# Designing a minibinder for a DUF385 domain-containing protein

How can a small protein grip a surface where acidic and basic side chains mingle with hydrophobic ones and exposed loop backbone? That is the problem at this site on the DUF385 domain-containing protein from Ktedonosporobacter rubrisoli. Burying a polar group costs it its water, so shape and chemistry must match together.

Target sequence, possibly one domain of the protein: MFCSLNSKDDSMATNLAHLASEEVFYLTTIGRVSGRPHKVELWFALNGQTLYILHEGVVGDWIKNVERQPDVLVTIKDTQFTGKARLVKDRKEDELARQLLAGKYQKSADHLVEWVHAPLCFAVDLTI

Starting 67-residue minibinder: PLTLRELAEMYYEMRRDALEAGDPEADALLDRLEDVMERRAIAEGRATAENARNYDFGARYLDDEPQ

In silico complex, binder last:
């Protein structure tokens, strides 16, 4: 029975690569006041085992929750992962994340201005 | 003048510092900074109040509970 755990881990890594084209994912955070799980639907891009998110505008609840409790649940289609969320501070990583998201969701390569100006970029390092 | 991105990064750093210090007066300052950031984003033509809550890149809050 213990061999199946290794098979499961390989299956989740394979499933992750195939999930990169999904339109949305669901981020579950622990409410900073409620202490309960709260789910938000977001756009995302994957690079290896790291998931990237942009947020335009005013800081929302999920960002405030993650700041207090960075351990999160990531659901893509019917597959769930645990992960640790972080603000992207490195300039090269920030540029890569924005390029991946723009490439995934933009219909025109010449219109990347909104992505460049998004105020916050977060990463979730997935546990696999 | 600080860009909206620089304001947002400063906001996030200040919020983490406030949580570590346990300073409830910092919440009012952070609320004012959120207002400044929203007005700047709207004035720059990149956001509305709806975009701030319903992310243009697919953000969708699935409940109205306080978090």
């Amino acid at each position: 029975m213990f061999c199946s755990l290794n098979s499961k881990d390989d299956s989740m890594a394979t499933n992750l690569a195939h999930l990169a084209s999904e339109e949305v994912f669901y981020l579950t955070t622990i409410g900073r006041v409620s202490g309960r799980p709260h789910k938000v639907e977001l756009w995302f891009a994957l690079n290896g085992q790291t998931l990237y998110i942009l947020h335009e505008g005013v800081v929302g609840d999920w960002i405030k929750n993650v700041e207090r409790q960075p351990d999160v649940l990531v659901t893509i289609k019917d597959t769930q992962f645990t992960g640790k969320a972080r603000l992207v501070k490195d300039r090269k990583e920030d540029e890569l994340a924005r390029q991946l998201l723009a490439g995934k969701y933009q219909k025109s390569a010449d219109h990347l201005v909104e992505w460049v100006h998004a105020p916050l970029c977060f990463a979730v390092d997935l546990t696999i | 003048p600080l860009t909206l991105r620089e304001l947002a990064e400063m906001y996030y750093e200040m919020r983490r510092d406030a949580l570590e210090a346990g300073d409830p007066e910092a919440d009012a300052l952070l609320d004012r900074l959120e207002d400044v950031m929203e007005r700047r984003a709207i004035a720059e033509g990149r956001a509305t109040a709806e975009n701030a809550r319903n992310y243009d890149f697919g953000a969708r809050y699935l409940d109205d509970e306080p978090q």

All structures and outcomes here are computed, and none has been checked by experiment. Each variant is compared with the parent sequence, the best design up to that point.

## 1. R16F/E38Q/D56S

Q: What follows from R16F/E38Q/D56S, in the binder's first helix, second helix and loop respectively?

A: The variant comes out ahead in the prediction and becomes the parent sequence. The starting design has no reliable placement to compare. Now F16 rests against target V59, L87 and L120, a hydrophobic setting suited to a phenyl ring, while Q38 grazes target V58. S56 hydrogen-bonds to target H55 and the backbone of target E56. The changes arrive together, so none can take the credit here.

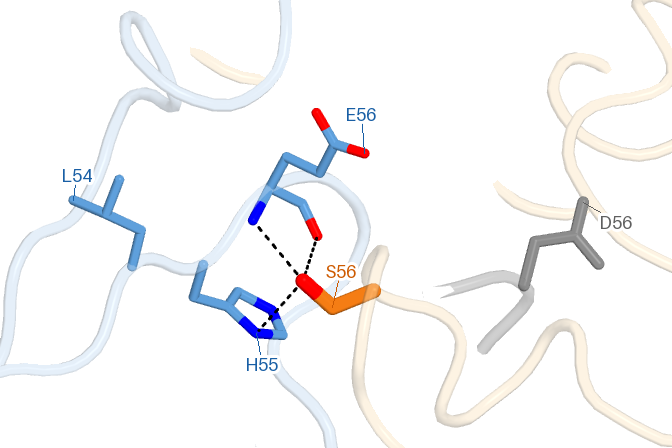
D56S near target L54, H55 and E56, with the old binder overlaid on the new pose, the old side chain gray, the new one orange and target residues blue. Dashes in these pictures mark polar contacts in a single prediction; some don't hold up in repeat predictions, and the text doesn't count them.

## 2. R15Y

Q: How does R15Y, in the first helix, fare?

A: It is expected to be a stronger binder and is carried forward. R15 touches target V59 and forms a salt bridge with target E67. Y15 keeps V59, lies against E67 and hydrogen-bonds to it, and binder L19 also reaches E67. Tyrosine may suit this boundary by offering both a nonpolar face and a hydroxyl.

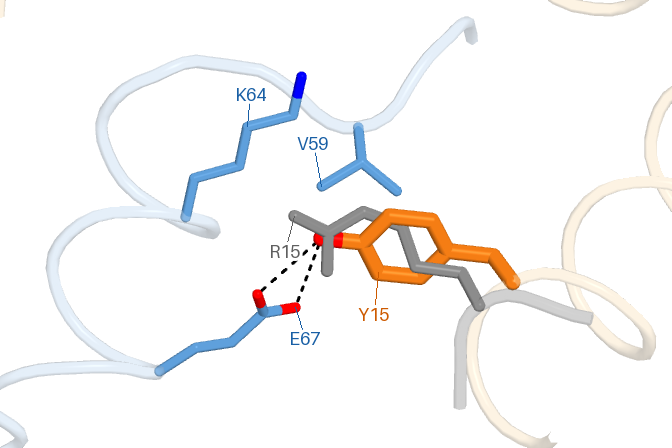
R15Y with target V59, K64 and E67.

## 3. A8E

Q: What does A8E do in the first helix?

A: The prediction puts it ahead, and it joins the parent sequence. A8 only brushes target P119. E8 meets target G57 and hydrogen-bonds to its backbone, though it sits near the like charge of target E56. Binder R5 gains a salt bridge with E56, a hydrogen bond to the target's E114 backbone and contact with P119. These gains plausibly outweigh the repulsion.

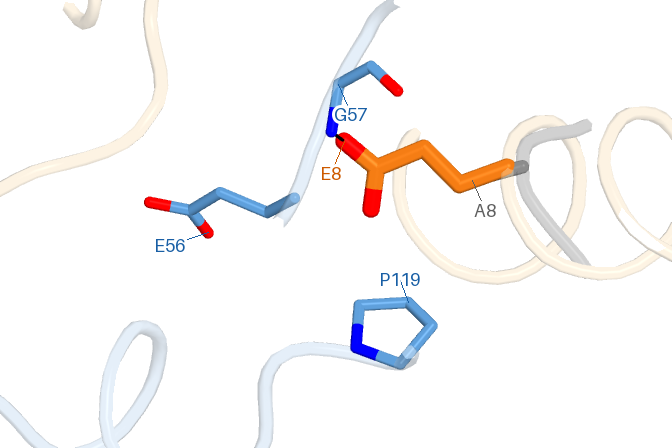
A8E with target E56, G57 and P119.

## 4. Y55K

Q: What is the effect of Y55K in the binder's loop?

A: A much weaker binder is expected, so Y55 stays. Tyrosine lies against target G57, whereas lysine forms a salt bridge and a backbone hydrogen bond with target E56. Binder R5 loses its links to target E56, E114 and P119, though it gains contact with H117. The lysine may be competing with R5 for the same carboxylate.

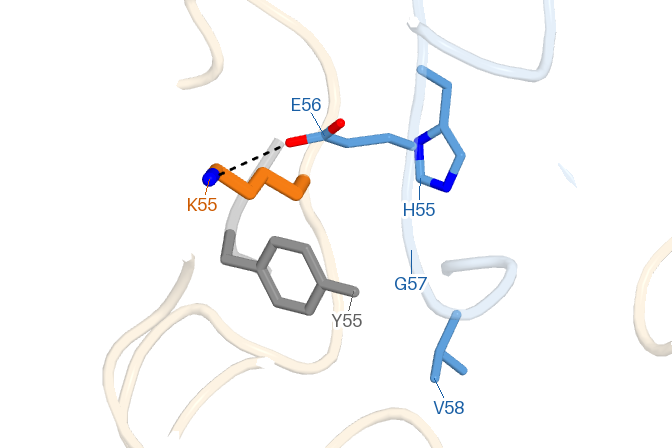
Y55K with target H55, E56, G57 and V58.

## 5. S56L

Q: How does S56L, in the same loop, compare?

A: It comes out behind in the prediction and is dropped. S56 touches target H55 and E56 and hydrogen-bonds to the E56 backbone. L56 instead contacts target V58 and pairs with its backbone. Other contacts appear, including a salt bridge from binder D31 to target K64, but binder R5 lets go of target E56, E114 and P119. Leucine may be too bulky for serine's place.

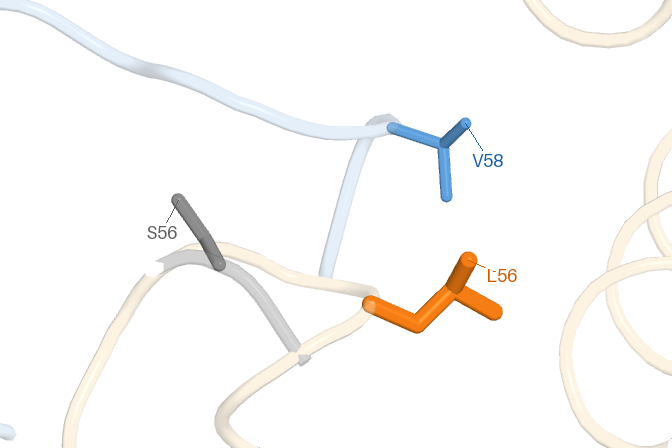
S56L with target V58, the old binder overlaid on the new pose.

## 6. E34M

Q: Where does E34M, in the second helix, leave the design?

A: It falls far behind in the prediction, and E34 remains. Both side chains touch target V58, a seemingly natural partner for methionine. Elsewhere, binder S56 loses its packing against target E56, and binder F57 its backbone hydrogen bond to that residue. The local contacts do not explain so large a drop.

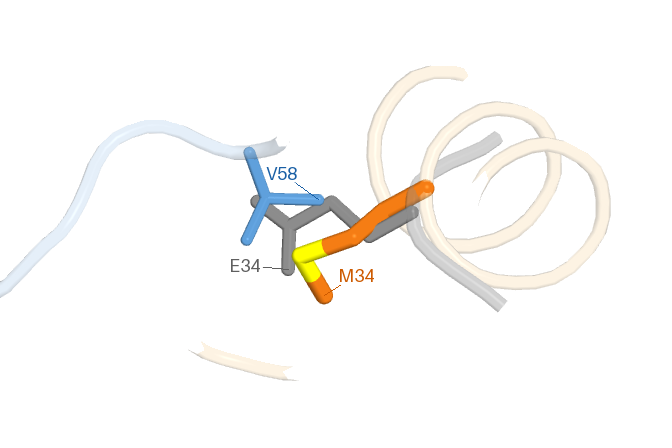
E34M with target V58.

## 7. R5V

Q: What happens with R5V, early in the first helix?

A: This is expected to be a far weaker binder, and R5 is retained. Arginine forms a salt bridge with target E56, hydrogen-bonds to the backbone of target E114 and H117, and lies against P119. Valine holds no lasting contact. Binder E8 is no longer near the E56 charge, but that relief apparently cannot replace a long, positive hydrogen-bond donor.

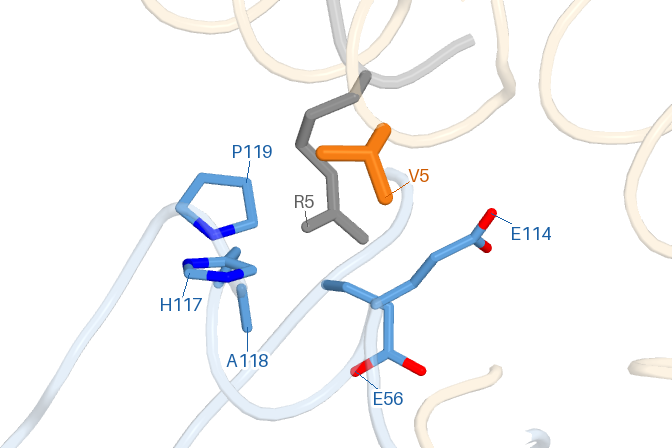
R5V with target E56, E114, H117, A118 and P119.

## 8. E8Q

Q: What comes of E8Q, which swaps an acid for its amide?

A: The prediction places it behind the parent sequence, which keeps E8. Q8 touches target P119, giving up both the repulsion from target E56 and the hydrogen bond to the G57 backbone. Binder R5 loses its bonds to target E56 and E114. An amide can hydrogen-bond too, so the charge itself seems to matter.

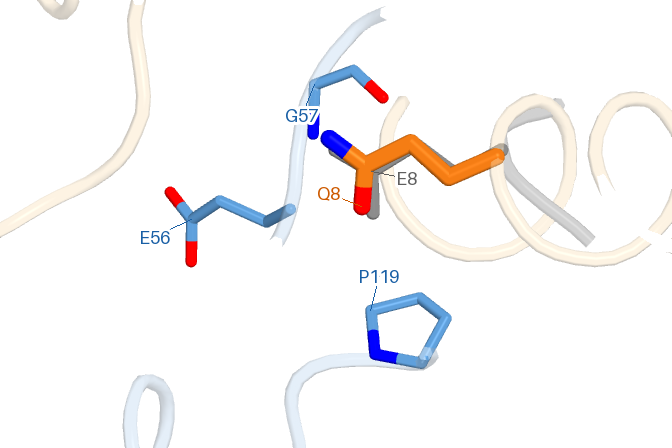
E8Q with target E56, G57 and P119.

## 9. S56H

Q: How does the loop respond to S56H?

A: A weaker binder is expected, so serine stays. H56 still touches target E56 but lacks serine's hydrogen bond to its backbone and the contact with target H55. Binder F57 also loses its hydrogen bond to E56, and binder E8 its packing against target G57. As with leucine, a larger side chain seems to fit poorly.

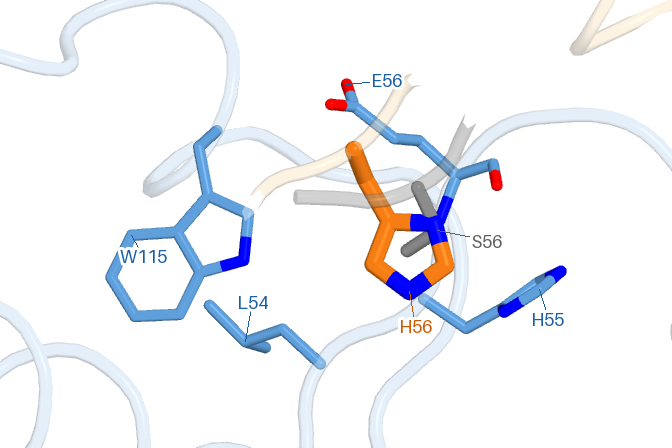
S56H with target L54, H55, E56 and W115.

## 10. F57P

Q: What does F57P do at the next loop position?

A: It comes out ahead in the prediction and becomes the parent sequence. F57 touches target L112 and W115 and makes backbone hydrogen bonds to target E56 and W115. P57 gives up those bonds but nestles against all three residues and target W43. Binder R5 gains a salt bridge with target E114, which binder R46 now touches too. Proline's compact ring may fit this largely hydrophobic patch while stiffening the loop.

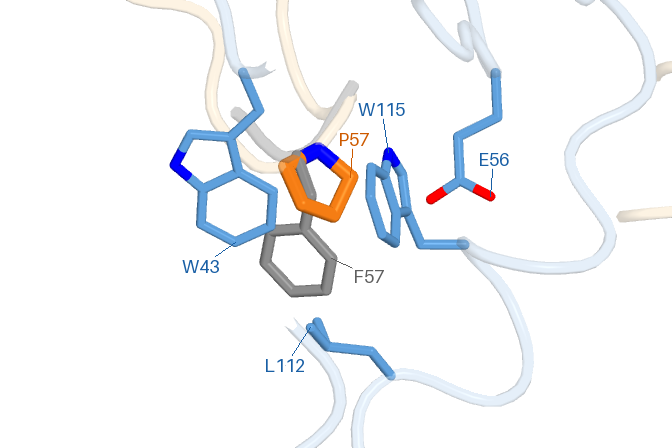
F57P with target W43, E56, L112 and W115.

## 11. D63N

Q: What results from D63N, near the binder's C-terminus?

A: The prediction is essentially level, and the parent sequence keeps D63. Aspartate touches and hydrogen-bonds to target H38, while asparagine has no persistent partner. That interaction appears to contribute little.

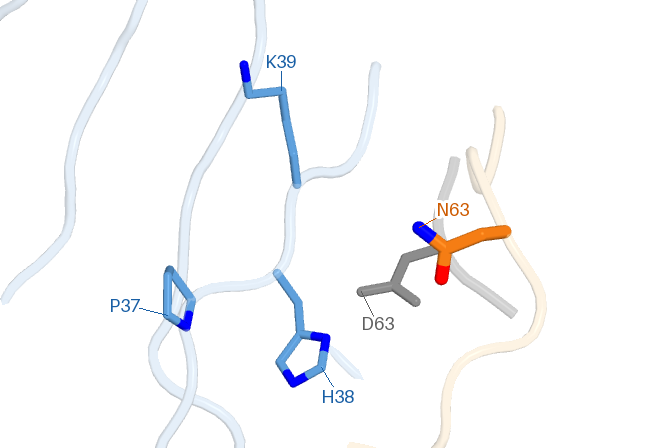
D63N with target P37, H38 and K39.

## 12. E8Q

Q: How does E8Q fare with P57 in the binder?

A: It lands far behind in the prediction and is discarded. Q8 only skims target E56, G57 and P119, without E8's hydrogen bond to G57. Binder R5 loses its salt bridges with target E56 and E114, and new bonds from binder N54 to target D61 do not compensate. E8 sits a helical turn from R5, so its charge may hold the arginine in position.

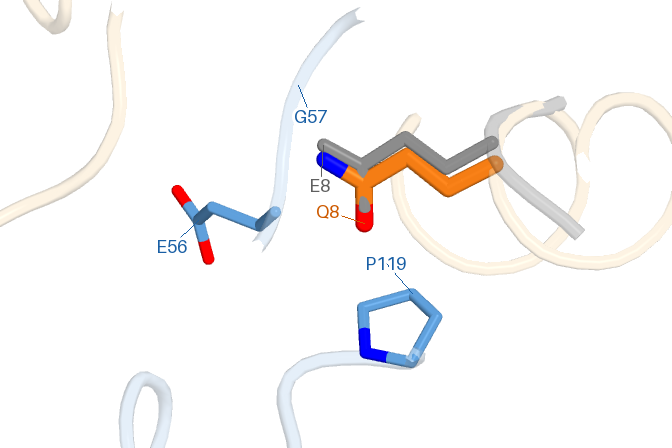
E8Q with target E56, G57 and P119.

## 13. E8N

Q: And E8N, with a shorter amide?

A: A much weaker binder is expected, so E8 stays. N8 loses the hold on target G57 and finds no stable replacement. Binder N54 bonds to target D61, but binder R5 loses its salt bridge with target E56 and its bonds to the E114 and H117 backbone. Alanine, glutamine and asparagine all trail glutamate, consistent with a charge that organizes R5.

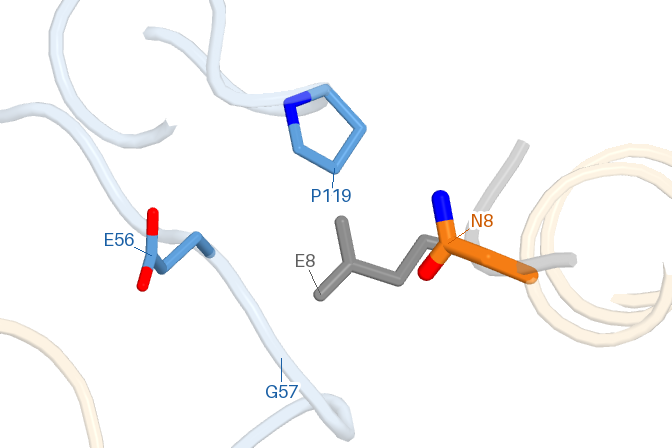
E8N with target E56, G57 and P119.

## 14. F16L/E34P/R53V

Q: What is the joint effect of F16L/E34P/R53V, across both helices and the loop?

A: The variant finishes far behind in the prediction, and none of its changes is kept. The pose shifts. Binder position 16 trades target L120 for E67, and position 34 spreads from target V58 to G57 and V59. V53 sheds arginine's repulsion from target K64 and just grazes E56. Binder R5 leaves target E56 and E114 for D94. Proline may distort the second helix, but no single change can be blamed.

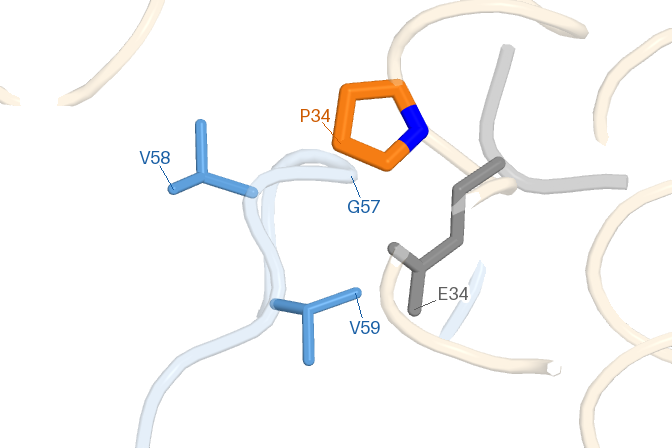
E34P with target G57, V58 and V59, the old binder overlaid on the new pose.

## 15. Y61E

Q: What does Y61E do in the binder's tail?

A: It is expected to be a weaker binder and is set aside. Y61 lies against target V40 and W62, while E61 makes only glancing contact with target K39 and V40. Binder L62 gains target E41, but binder S56 and P57 lose their packing against target E56. A carboxylate is probably a poor substitute for a ring on this nonpolar surface.

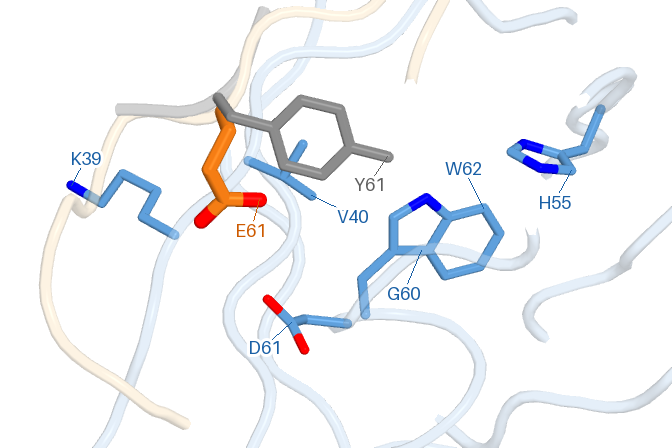
Y61E with target K39, V40, H55, G60, D61 and W62.

## 16. Y11W

Q: How does Y11W, in the first helix, turn out?

A: The prediction puts it far behind, so Y11 remains. Both rings touch target V58 and V59, but only tyrosine hydrogen-bonds to the V59 backbone. Binder M37 also loses target G57, and binder Q38 loses V58. The missing hydroxyl may matter, and the larger ring may push the second helix away.

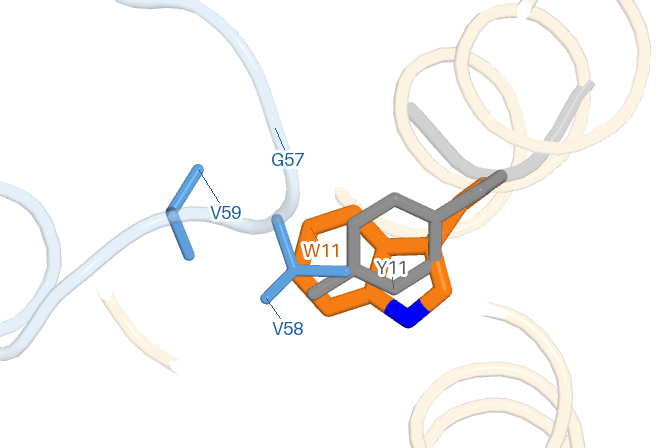
Y11W with target G57, V58 and V59.

## 17. F16R

Q: What follows from F16R, which restores the starting residue?

A: It is expected to bind much more weakly, and F16 stays. Phenylalanine rests on target L120, whereas arginine hydrogen-bonds to the target's P119 backbone. Despite new links to target K64 and D61, binder R5 loses its bonds to target E56, E114 and H117. This isolated reversal supports a role for F16, probably as hydrophobic cover for L120.

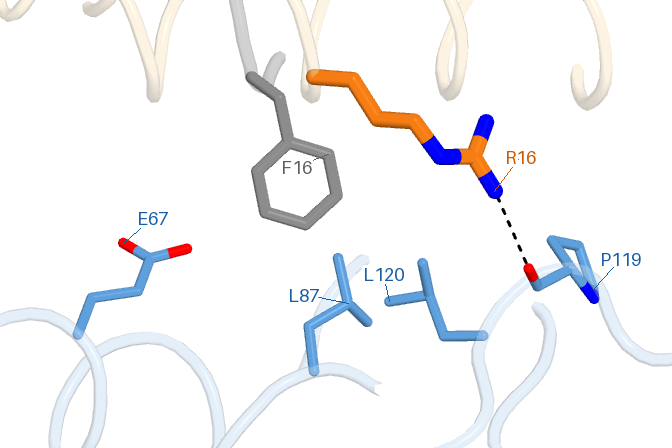
F16R with target E67, L87, P119 and L120.

## The resulting design

The best design is variant 10, carrying A8E/R15Y/F16 in the first helix together with Q38, S56 and P57; relative to the start, its changes are A8E/R15Y/R16F/E38Q/D56S/F57P. It comes out far ahead of the start in the prediction, with a confidently modelled interface.

Final sequence: PLTLRELEEMYYEMYFDALEAGDPEADALLDRLEDVMQRRAIAEGRATAENARNYSPGARYLDDEPQ

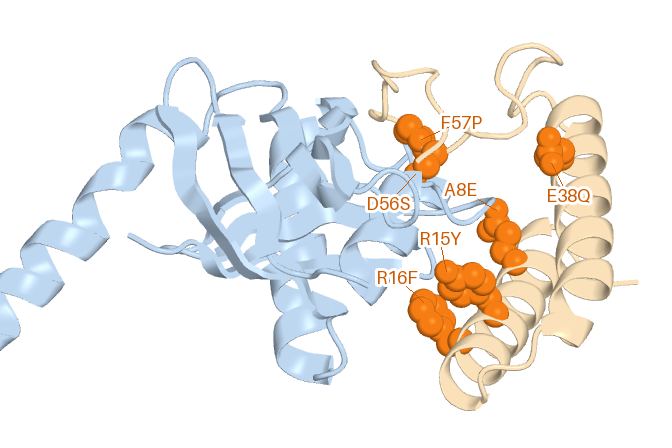
The final complex, with the target pale blue, the binder pale orange and side chains that differ from the start as orange spheres.

## What this target wants

The predictions favor an arginine at binder position 5, reaching target E56 and E114, with glutamate at position 8 beside target G57. Along the same helix they favor tyrosines at 11 and 15 against target V59, and phenylalanine at 16 against L120. Binder Y12 also contacts this region but is untested. In the binder's loop they favor Y55 against target G57, a small hydrogen-bonding serine at 56, proline at 57 against target W43, L112 and W115, and an aromatic ring at 61 against V40 and W62. Position 63 tolerates aspartate or asparagine.

They disfavor neutralizing binder position 5 or 8, adding bulk at 11 or 56, placing arginine at 16, lysine at 55 or glutamate at 61, and, for unclear reasons, methionine at 34. Above all, they favor keeping binder R5 on the target's acidic residues, since new contacts elsewhere repeatedly fail to make up for its displacement.